# Questions at a Nanobody Interface

The target is a carboxymuconolactone decarboxylase family protein from Bacillota.

Target sequence: MDLKTRELLTLCIISALGGAEGQVKAHVQGNVNVGNDKETLITAITHCLPYIGFPRTLNALASVNEIIPEN

Starting nanobody, numbered straight along the chain: QVQLQESGGGLVQAGGSLRLSCAASERTVRHYLFGWFRQAPGREREFLAQIMWIIGAAYYAESVKDRTTISRDNAKNTVYLEMNNLNADDTGIYFCAAASLLRLRPDGEFHYWGQGTQVTVSS

Predicted structure:
């Protein structure tokens, strides 16, 4: 499994657990560091929605936006 | 900035149905969360339903989920609200709302709102 895919999966897993806001943000930064762009992160987390529900999905998306704000 | 325009309101008989439309001005709405709200005279604005555009996943307020459907049409950049078995308590102004997933904050507030469309339910 390449590094980009592993970092993306880790972000999705941490986002699903809840109560790990600081770890979610750290893994958002980790995804940036390996070259995953914001749209990739938003899309991946959005596709978790049917499994983790709206509250956890929206919280994870907010964490992405905090670390990678719009220009 | 997305701009929203509701349509489909009007006078409906009790026991009937409504189908509202919300046209979005953006060509691409894939990274948006859309919602429907309503406000009766003298009452606070009430959440009804929301939909995550890209995957079509929906969430409904408990009070209306058994008779309400939110959906979208990718070709028309339009969100719909259908509600059945209407009664007088359903009278009010119905608002479409949107939030960009690229700017979403933890409070989850919708930042773009339509002008609203009046729905009046007669006995």
């Amino acid at each position: 499994m390449d590094l980009k895919t592993r970092e993306l999966l880790t972000l999705c897993i941490i986002s699903a657990l809840g109560g790990a806001e600081g770890q979610v943000k750290a893994h958002v930064q980790g995804n940036v560091n390996v070259g995953n762009d914001k749209e990739t992160l938003i899309t991946a987390i959005t596709h978790c929605l049917p499994y983790i529900g709206f509250p956890r999905t929206l919280n994870a998306l907010a964490s992405v936006n905090e670390i990678i704000p719009e220009n | 900035q997305v701009q929203l325009q509701e349509s489909g309101g009007g006078l409906v008989q009790a026991g009937g149905s409504l189908r509202l439309s919300c046209a979005a001005s953006e060509r691409t709405v894939r990274h948006y969360l859309f919602g429907w709200f309503r406000q009766a005279p003298g009452r606070e604005r009430e959440f009804l339903a929301q939909i995550m555009w890209i995957i079509g996943a929906a969430y409904y307020a408990e009070s209306v989920k058994d008779r309400t459907t939110i959906s979208r049409d990718n070709a028309k950049n339009t969100v719909y609200l259908e509600m059945n078995n209407l009664n007088a308590d359903d009278t009010g102004i119905y608002f479409c709302a949107a939030a960009s997933l690229l700017r979403l904050r933890p409070d989850g507030e919708f930042h773009y709102w339509g002008q609203g469309t009046q729905v009046t339910v007669s006995s």

The structures are models, and every effect on binding described here is read from a computed interface score, not from an experiment.

## The CDR3 leucines and the end of CDR2

Begin with two neighbors in the binder's CDR3 loop. L104 packs against the target's L58 and L61, and its backbone hydrogen-bonds to the target's N65. R105 only grazes the target's A62. What happens with L104D/R105Y, which puts an acid where the leucine was and an aromatic ring beside it?

Result: the double mutant ranks far lower than the starting design, which remains the running best. The model settles on no trustworthy placement, so there are no new contacts to read. A likely reason is that a charged aspartate is a poor match for the greasy L58 and L61, but the two mutations came together and neither can be blamed alone.

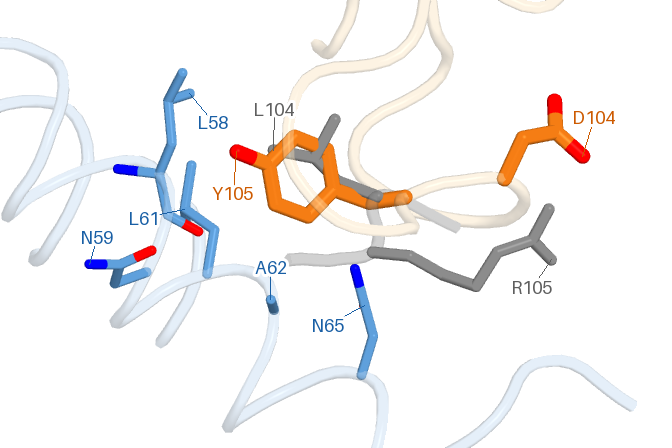
Close-up of L104D/R105Y laid onto the earlier design's pose, with the old side chains in gray, the new ones in orange and the target's L58, N59, L61, A62 and N65 in blue. These views use one predicted model apiece and draw its polar contacts as dashes; the text follows the consensus of the predictions, so the two can differ.

Now move to the binder's Y59, at the far end of CDR2, where its ring rests on the target's F54. If Y59I swaps that tyrosine for a purely aliphatic side chain, does F54 still have a good partner?

Result: Y59I is a far poorer predicted binder, and the starting design stays in place. Again the modelled complex has no dependable arrangement, so the contacts cannot explain the drop. One possibility is that the loss of tyrosine's polar hydroxyl matters here, though no contact shows it.

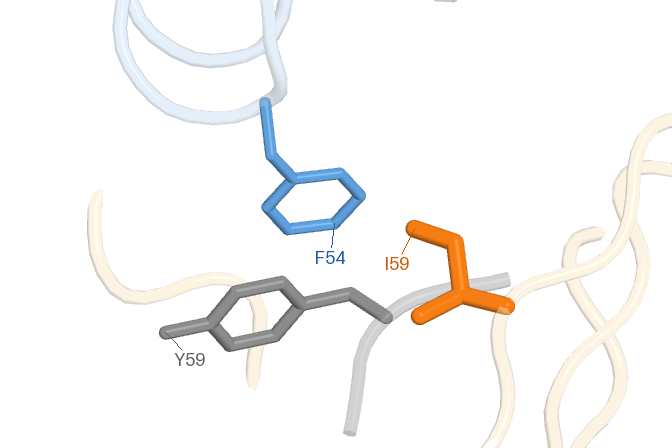
Close-up of Y59I beside the target's F54.

## CDR3 beside K38 and E70

The binder's L102 sits in CDR3 near a charged stretch of the target. Its backbone hydrogen-bonds to the target's K38, and its side chain packs on K38 and E70. What does a larger, aromatic side chain do here, in L102F?

Result: L102F is predicted to stabilize the complex by a large margin, and it becomes the running best. F102 keeps the backbone bond to K38 and the packing on K38 and E70, and adds E39 and I42. Elsewhere, the binder's R30 gains a salt bridge with E39 and H31 packs on E39, while L101 and L104 each give up one leucine contact. The broad ring probably helps by covering more of the target's surface.

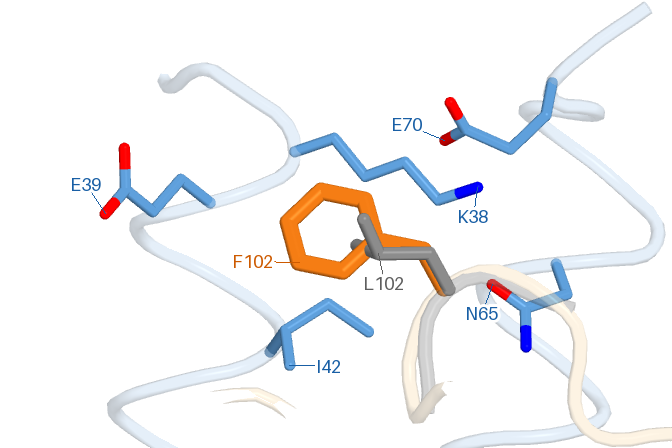
Close-up of L102F with the target's K38, E39, I42, N65 and E70.

Next door, the binder's R103 packs on the target's E70. R103T offers a shorter, uncharged side chain. Is the contact with E70 enough, or does the kind of side chain matter?

Result: R103T scores below the running best, which keeps R103. T103 still packs on E70, so the contact alone does not account for the decline. The likely loss is the arginine's positive charge, which suits an acidic neighbor.

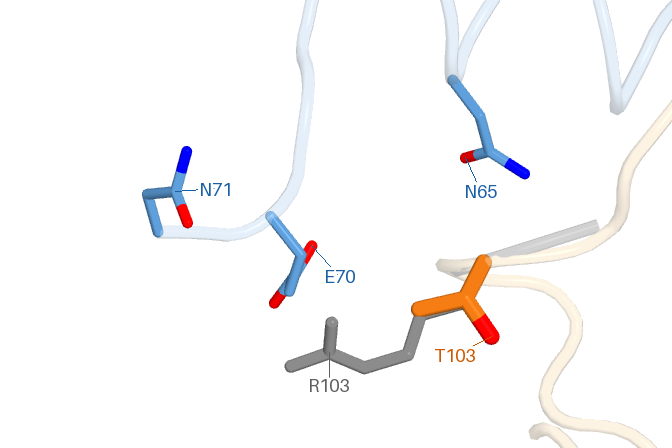
Close-up of R103T with the target's N65, E70 and N71.

## The middle of CDR2, over L49 and F54

The binder's A57 lies in CDR2 and packs on the target's L49. A57V adds a little bulk without adding polarity. Does L49 have a use for it?

Result: A57V is a better predicted binder, and it joins L102F in the running best. V57 touches the same residue, L49. A plausible reading is that the slightly larger hydrophobic side chain covers the leucine more fully.

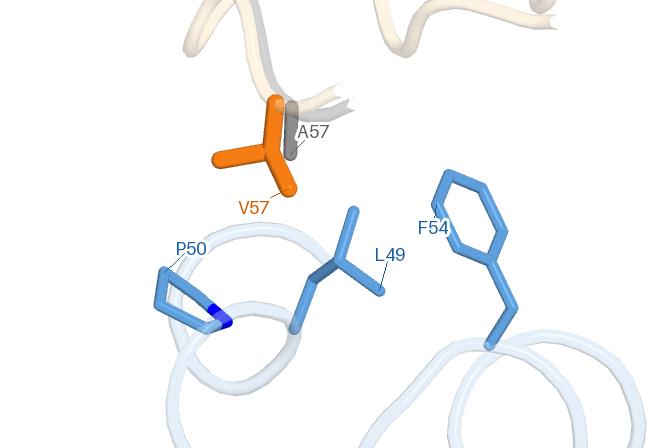
Close-up of A57V with the target's L49, P50 and F54.

Two CDR2 positions change at once in M52Y/V57G. The binder's M52 packs on the target's T46, L49 and F54, and V57 packs on L49. What comes of a bulky ring at one position and no side chain at all at the other?

Result: the pair is expected to reduce affinity sharply, so M52 and V57 stay. Y52 keeps all three of the methionine's contacts, but G57 has no lasting contact with the target. The binder's L33 also lets go of F54 and I55 of T46, while L104 gains L58. Glycine's missing side chain is a likely part of the trouble, yet the pairing leaves the share of each mutation unknown.

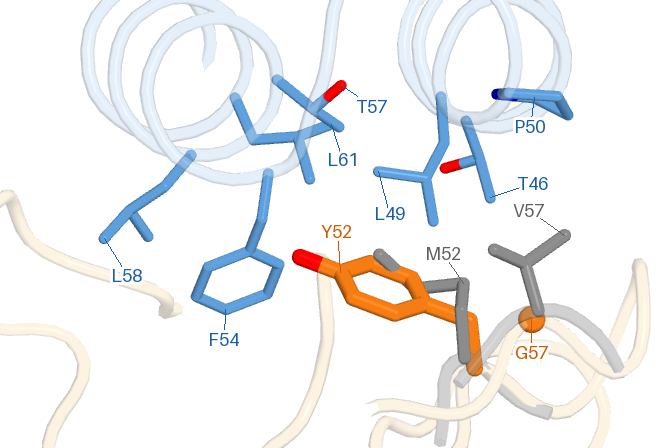
Close-up of M52Y/V57G with the target's T46, L49, P50, F54, T57, L58 and L61.

## The start of CDR3, and the loops facing E39 and T46

Return to CDR3 and the binder's L101, which packs on the target's I42 while its backbone hydrogen-bonds to N65. Can L101P, with its rigid ring, do the same work?

Result: L101P ranks far below the running best, and L101 is retained. Oddly, P101 holds on to both the I42 packing and the N65 backbone bond. V57 even gains the target's P50. What disappears is the binder's H31 contact with E39, both hydrogen bond and packing. That loss may contribute, but the contacts do not fully explain so large a fall.

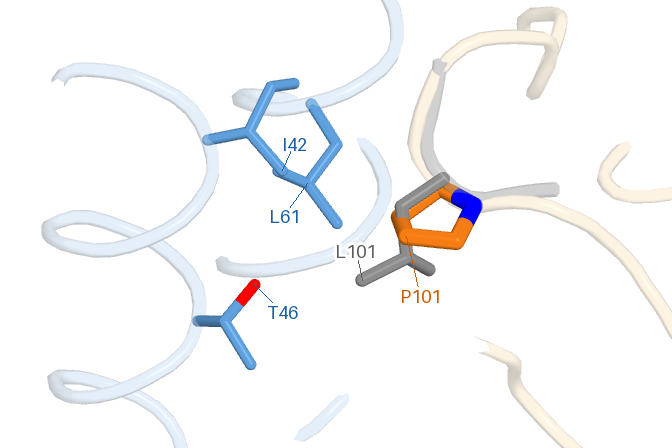
Close-up of L101P with the target's I42, T46 and L61.

Two conservative swaps come next, together: R30K/I54L. In CDR1, the binder's R30 forms a salt bridge with the target's E39. In CDR2, I54 packs on T46. One mutation keeps the charge, the other keeps the greasiness. Does either detail of shape matter?

Result: the pair scores above the running best and replaces it, so the design now carries R30K, I54L, A57V and L102F. K30 keeps the salt bridge and L54 keeps T46. The binder's H31 also picks up I42, and L101 picks up L61. Those extra hydrophobic contacts may account for the gain, which cannot be assigned to either mutation.

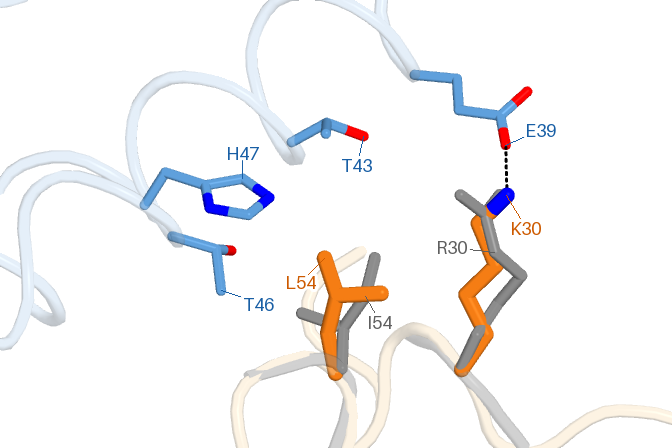
Close-up of R30K/I54L with the target's E39, T43, T46 and H47.

## CDR3 again, from L101 to R103

The binder's R103 still packs on the target's E70. R103K keeps the positive charge but changes the shape of the group that carries it. Is that exchange noticed?

Result: R103K is level with the running best, which is left unchanged. K103 makes only light contact with N65 and E70. Since the charge survives while the packing thins, charge is probably the more important feature at this position.

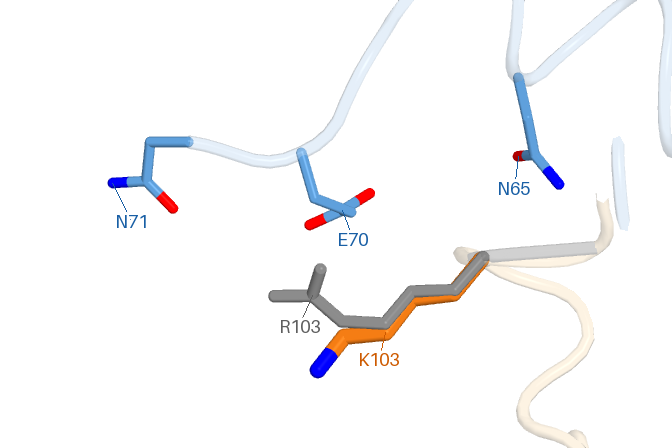
Close-up of R103K with the target's N65, E70 and N71.

What if two adjacent CDR3 side chains change, in L101H/F102W? The binder's L101 packs on the target's I42 and L61, with a backbone bond to N65. F102 packs on K38, E39, I42 and E70, with a backbone bond to K38.

Result: the double mutant is a far poorer predicted binder, and both original residues stay. The model gives no reliable placement, so no contacts can be compared. Polar histidine may be a weak match for I42 and L61, but tryptophan arrived with it and the two effects cannot be separated.

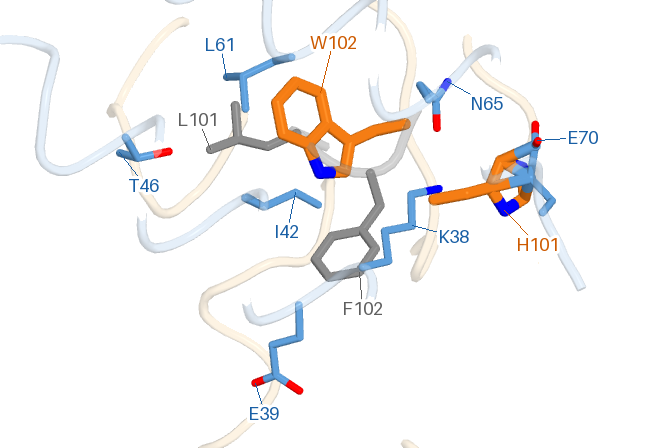
Close-up of L101H/F102W with the target's K38, E39, I42, T46, L61, N65 and E70.

## CDR2 against P50

The binder's I55 packs on four target residues: T46, H47, L49 and P50. Nearby, A58 merely grazes F54. How does I55P/A58M fare, with a compact ring at the first position and a longer chain at the second?

Result: the pair is predicted to destabilize the complex, and the running best stands. P55 keeps L49 and P50 but loses T46 and H47, and M58 touches F54 no more firmly than alanine did. L54 also drops T46 and H31 drops I42, although V57 gains P50 and F54. The reduced cover over T46 is a reasonable suspect, with the caveat that two mutations were made.

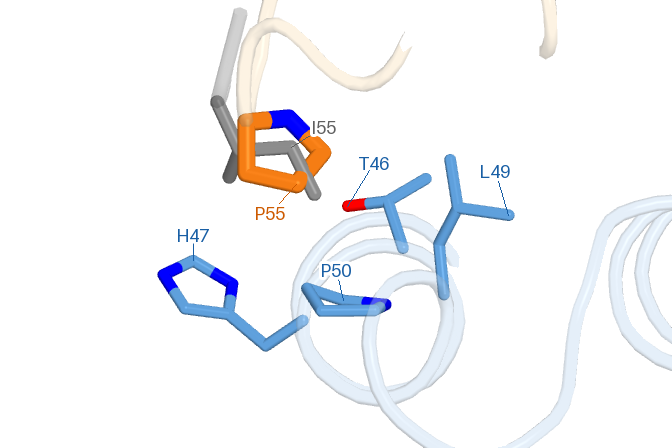
Close-up of I55P with the target's T46, H47, L49 and P50.

## CDR3 from its far end back to its center

The binder's P106 packs on the target's A62. P106F puts a large aromatic ring there. Does a wider reach buy anything?

Result: P106F scores about the same, so P106 remains. F106 packs on E21, K25, N59, A62 and S63 of the target, far more than proline touched. The contacts do not explain why this brings no predicted gain, and they warn against equating more contacts with better binding.

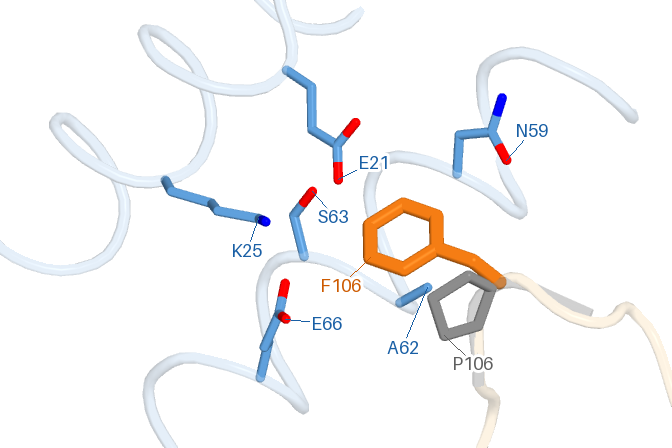
Close-up of P106F with the target's E21, K25, N59, A62, S63 and E66.

The binder's F102 lies close to two acidic target residues, E39 and E70, as well as to K38 and I42. Would F102R, trading the ring for a positive charge, suit the site?

Result: F102R neither enhances nor reduces expected affinity to any clear degree, and F102 is kept. R102 retains the backbone bond to K38 and the packing on I42 and E70, and forms salt bridges with E39 and E70. It gives up the packing on K38 and E39. The likely story is a fair exchange, with charge pairing making up for lost aromatic packing.

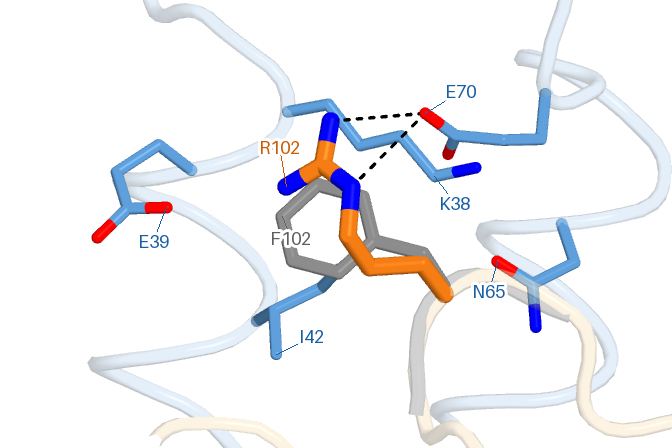
Close-up of F102R with the target's K38, E39, I42, N65 and E70.

M52Q/F102W now spans two loops. The binder's M52 in CDR2 packs on the target's T46, L49 and F54. F102 in CDR3 has the contacts just described. What follows when one becomes polar and the other a larger aromatic?

Result: the double mutant ranks far lower, and neither mutation is adopted. Q52 loses F54. W102 keeps K38, E39 and I42 and adds a backbone bond to N65, but loses E70. Around them, L54 trades T46 for H47, L101 drops I42 and H31 drops E39, while V57 gains P50 and L104 gains L58. Polar glutamine is probably a poorer partner for F54, but the blame cannot be divided.

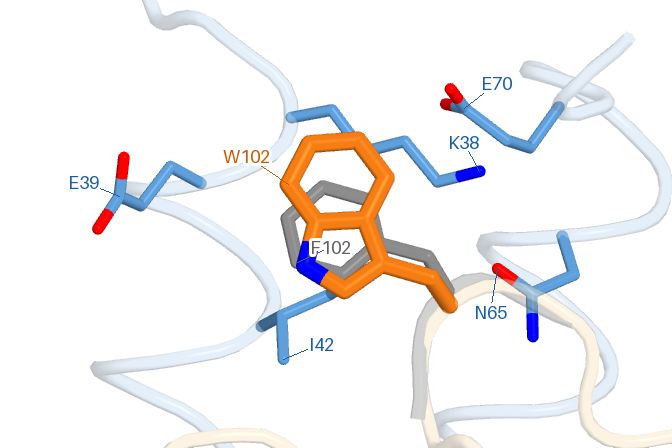
Close-up of F102W with the target's K38, E39, I42, N65 and E70.

The binder's L104 packs on the target's L61, and its backbone bonds to N65. How does a polar ring perform there, in the single mutation L104H?

Result: L104H is a far poorer predicted binder, and L104 stays. H104 loses L61 and the backbone bond, leaving only a light touch on N65. F102 also loses I42 and E70, and H31 loses I42. R103 gains a backbone bond to N65 and a salt bridge with E70, and L54 gains H47, without rescuing the design. Histidine's polarity is a likely mismatch for L61.

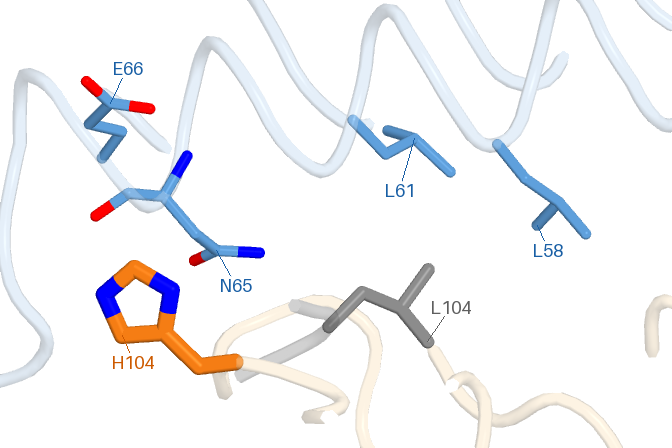
Close-up of L104H with the target's L58, L61, N65 and E66.

## CDR2 from M52 to Y59

L54M/Y59T alters two CDR2 contacts: the binder's L54 on the target's T46, and Y59 on F54. Can a flexible methionine and a small threonine hold these places?

Result: the pair is on a par with the running best, which does not change. M54 packs on T43, T46 and H47, and T59 still packs on F54. Against that, L33 and M52 lose F54, and H31 loses I42. Gains and losses may simply offset one another, and the pairing could hide opposite effects.

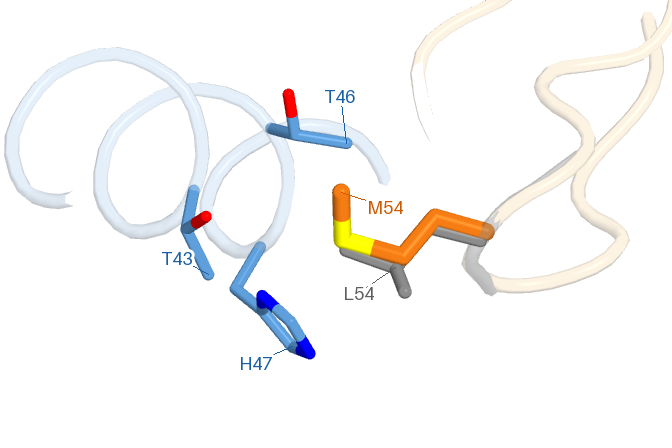
Close-up of L54M with the target's T43, T46 and H47.

The binder's V57 packs on the target's L49. V57T keeps a similar size but adds a hydroxyl. Does this spot object to some polarity?

Result: V57T leaves predicted binding essentially unchanged, and V57 is retained. T57 packs on L49 just as valine does, so similar size probably makes up for the added polarity.

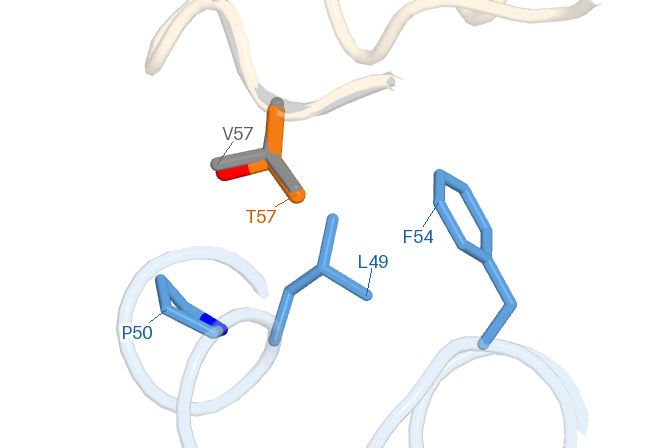
Close-up of V57T with the target's L49, P50 and F54.

Consider M52I/V57I, with branched aliphatic side chains at both CDR2 positions. The binder's M52 packs on the target's T46, L49 and F54, and V57 packs on L49. Is hydrophobic character enough?

Result: the pair scores below the running best, so M52 and V57 hold. I52 and I57 keep every contact of the residues they replace. The losses lie elsewhere, at L33 on F54 and H31 on I42. The altered shapes may disturb those neighbors, but which mutation is responsible stays open.

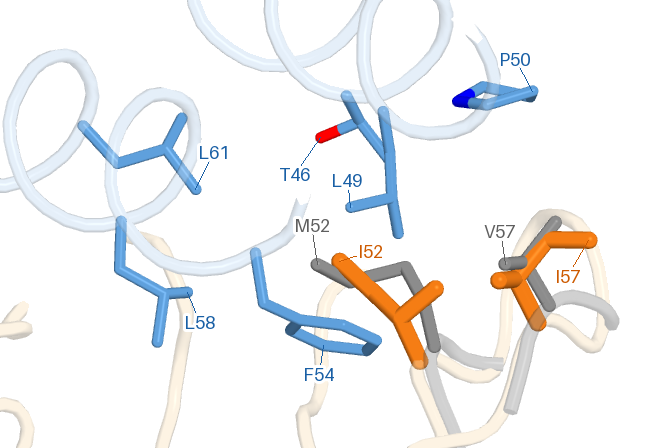
Close-up of M52I/V57I with the target's T46, L49, P50, F54, L58 and L61.

## The whole interface

The overall best is the starting nanobody with R30K, I54L, A57V and L102F, and it ranks far above the start.

Best design: QVQLQESGGGLVQAGGSLRLSCAASERTVKHYLFGWFRQAPGREREFLAQIMWLIGVAYYAESVKDRTTISRDNAKNTVYLEMNNLNADDTGIYFCAAASLFRLRPDGEFHYWGQGTQVTVSS

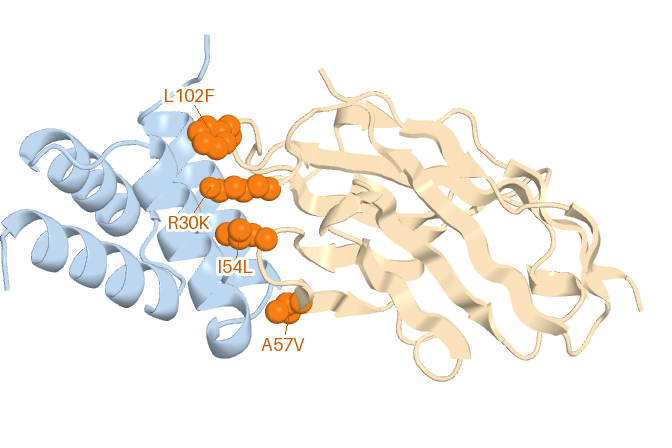
The whole final complex, with the target in pale blue, the binder in pale orange and the side chains that differ from the start as orange spheres.

What does this target want from a binder? The predictions favor hydrophobic side chains over its greasy patches and positive charge near its acids.

In CDR3, they favor leucine at 104, facing L61: histidine alone fares far worse, as does aspartate in a pair. Leucine also looks best at 101, where proline fails alone and histidine fails in a pair. Position 102 favors phenylalanine far more than leucine, and arginine does as well as phenylalanine; tryptophan appears only in losing pairs, so its own effect is unknown. At 103, near E70, arginine and lysine are equivalent and threonine is worse. Position 106 accepts proline or phenylalanine.

In CDR2, position 57 favors valine or threonine over alanine. Glycine and isoleucine there appear only in poorer pairs. Methionine at 52 is the safest choice, though each of its replacements came with a partner. Isoleucine at 55 covers T46 through P50, and proline lowers the prediction when paired with A58M. Leucine serves well at 54, and methionine may too. Tyrosine at 59 is favored over isoleucine, while threonine is tolerated alongside L54M.

In CDR1, a positive charge at 30 can pair with E39, although lysine's advantage over arginine is not isolated.

The main things to avoid are polar or acidic replacements for L104, proline at 101, isoleucine at 59, and the assumption that keeping or adding contacts guarantees a better prediction.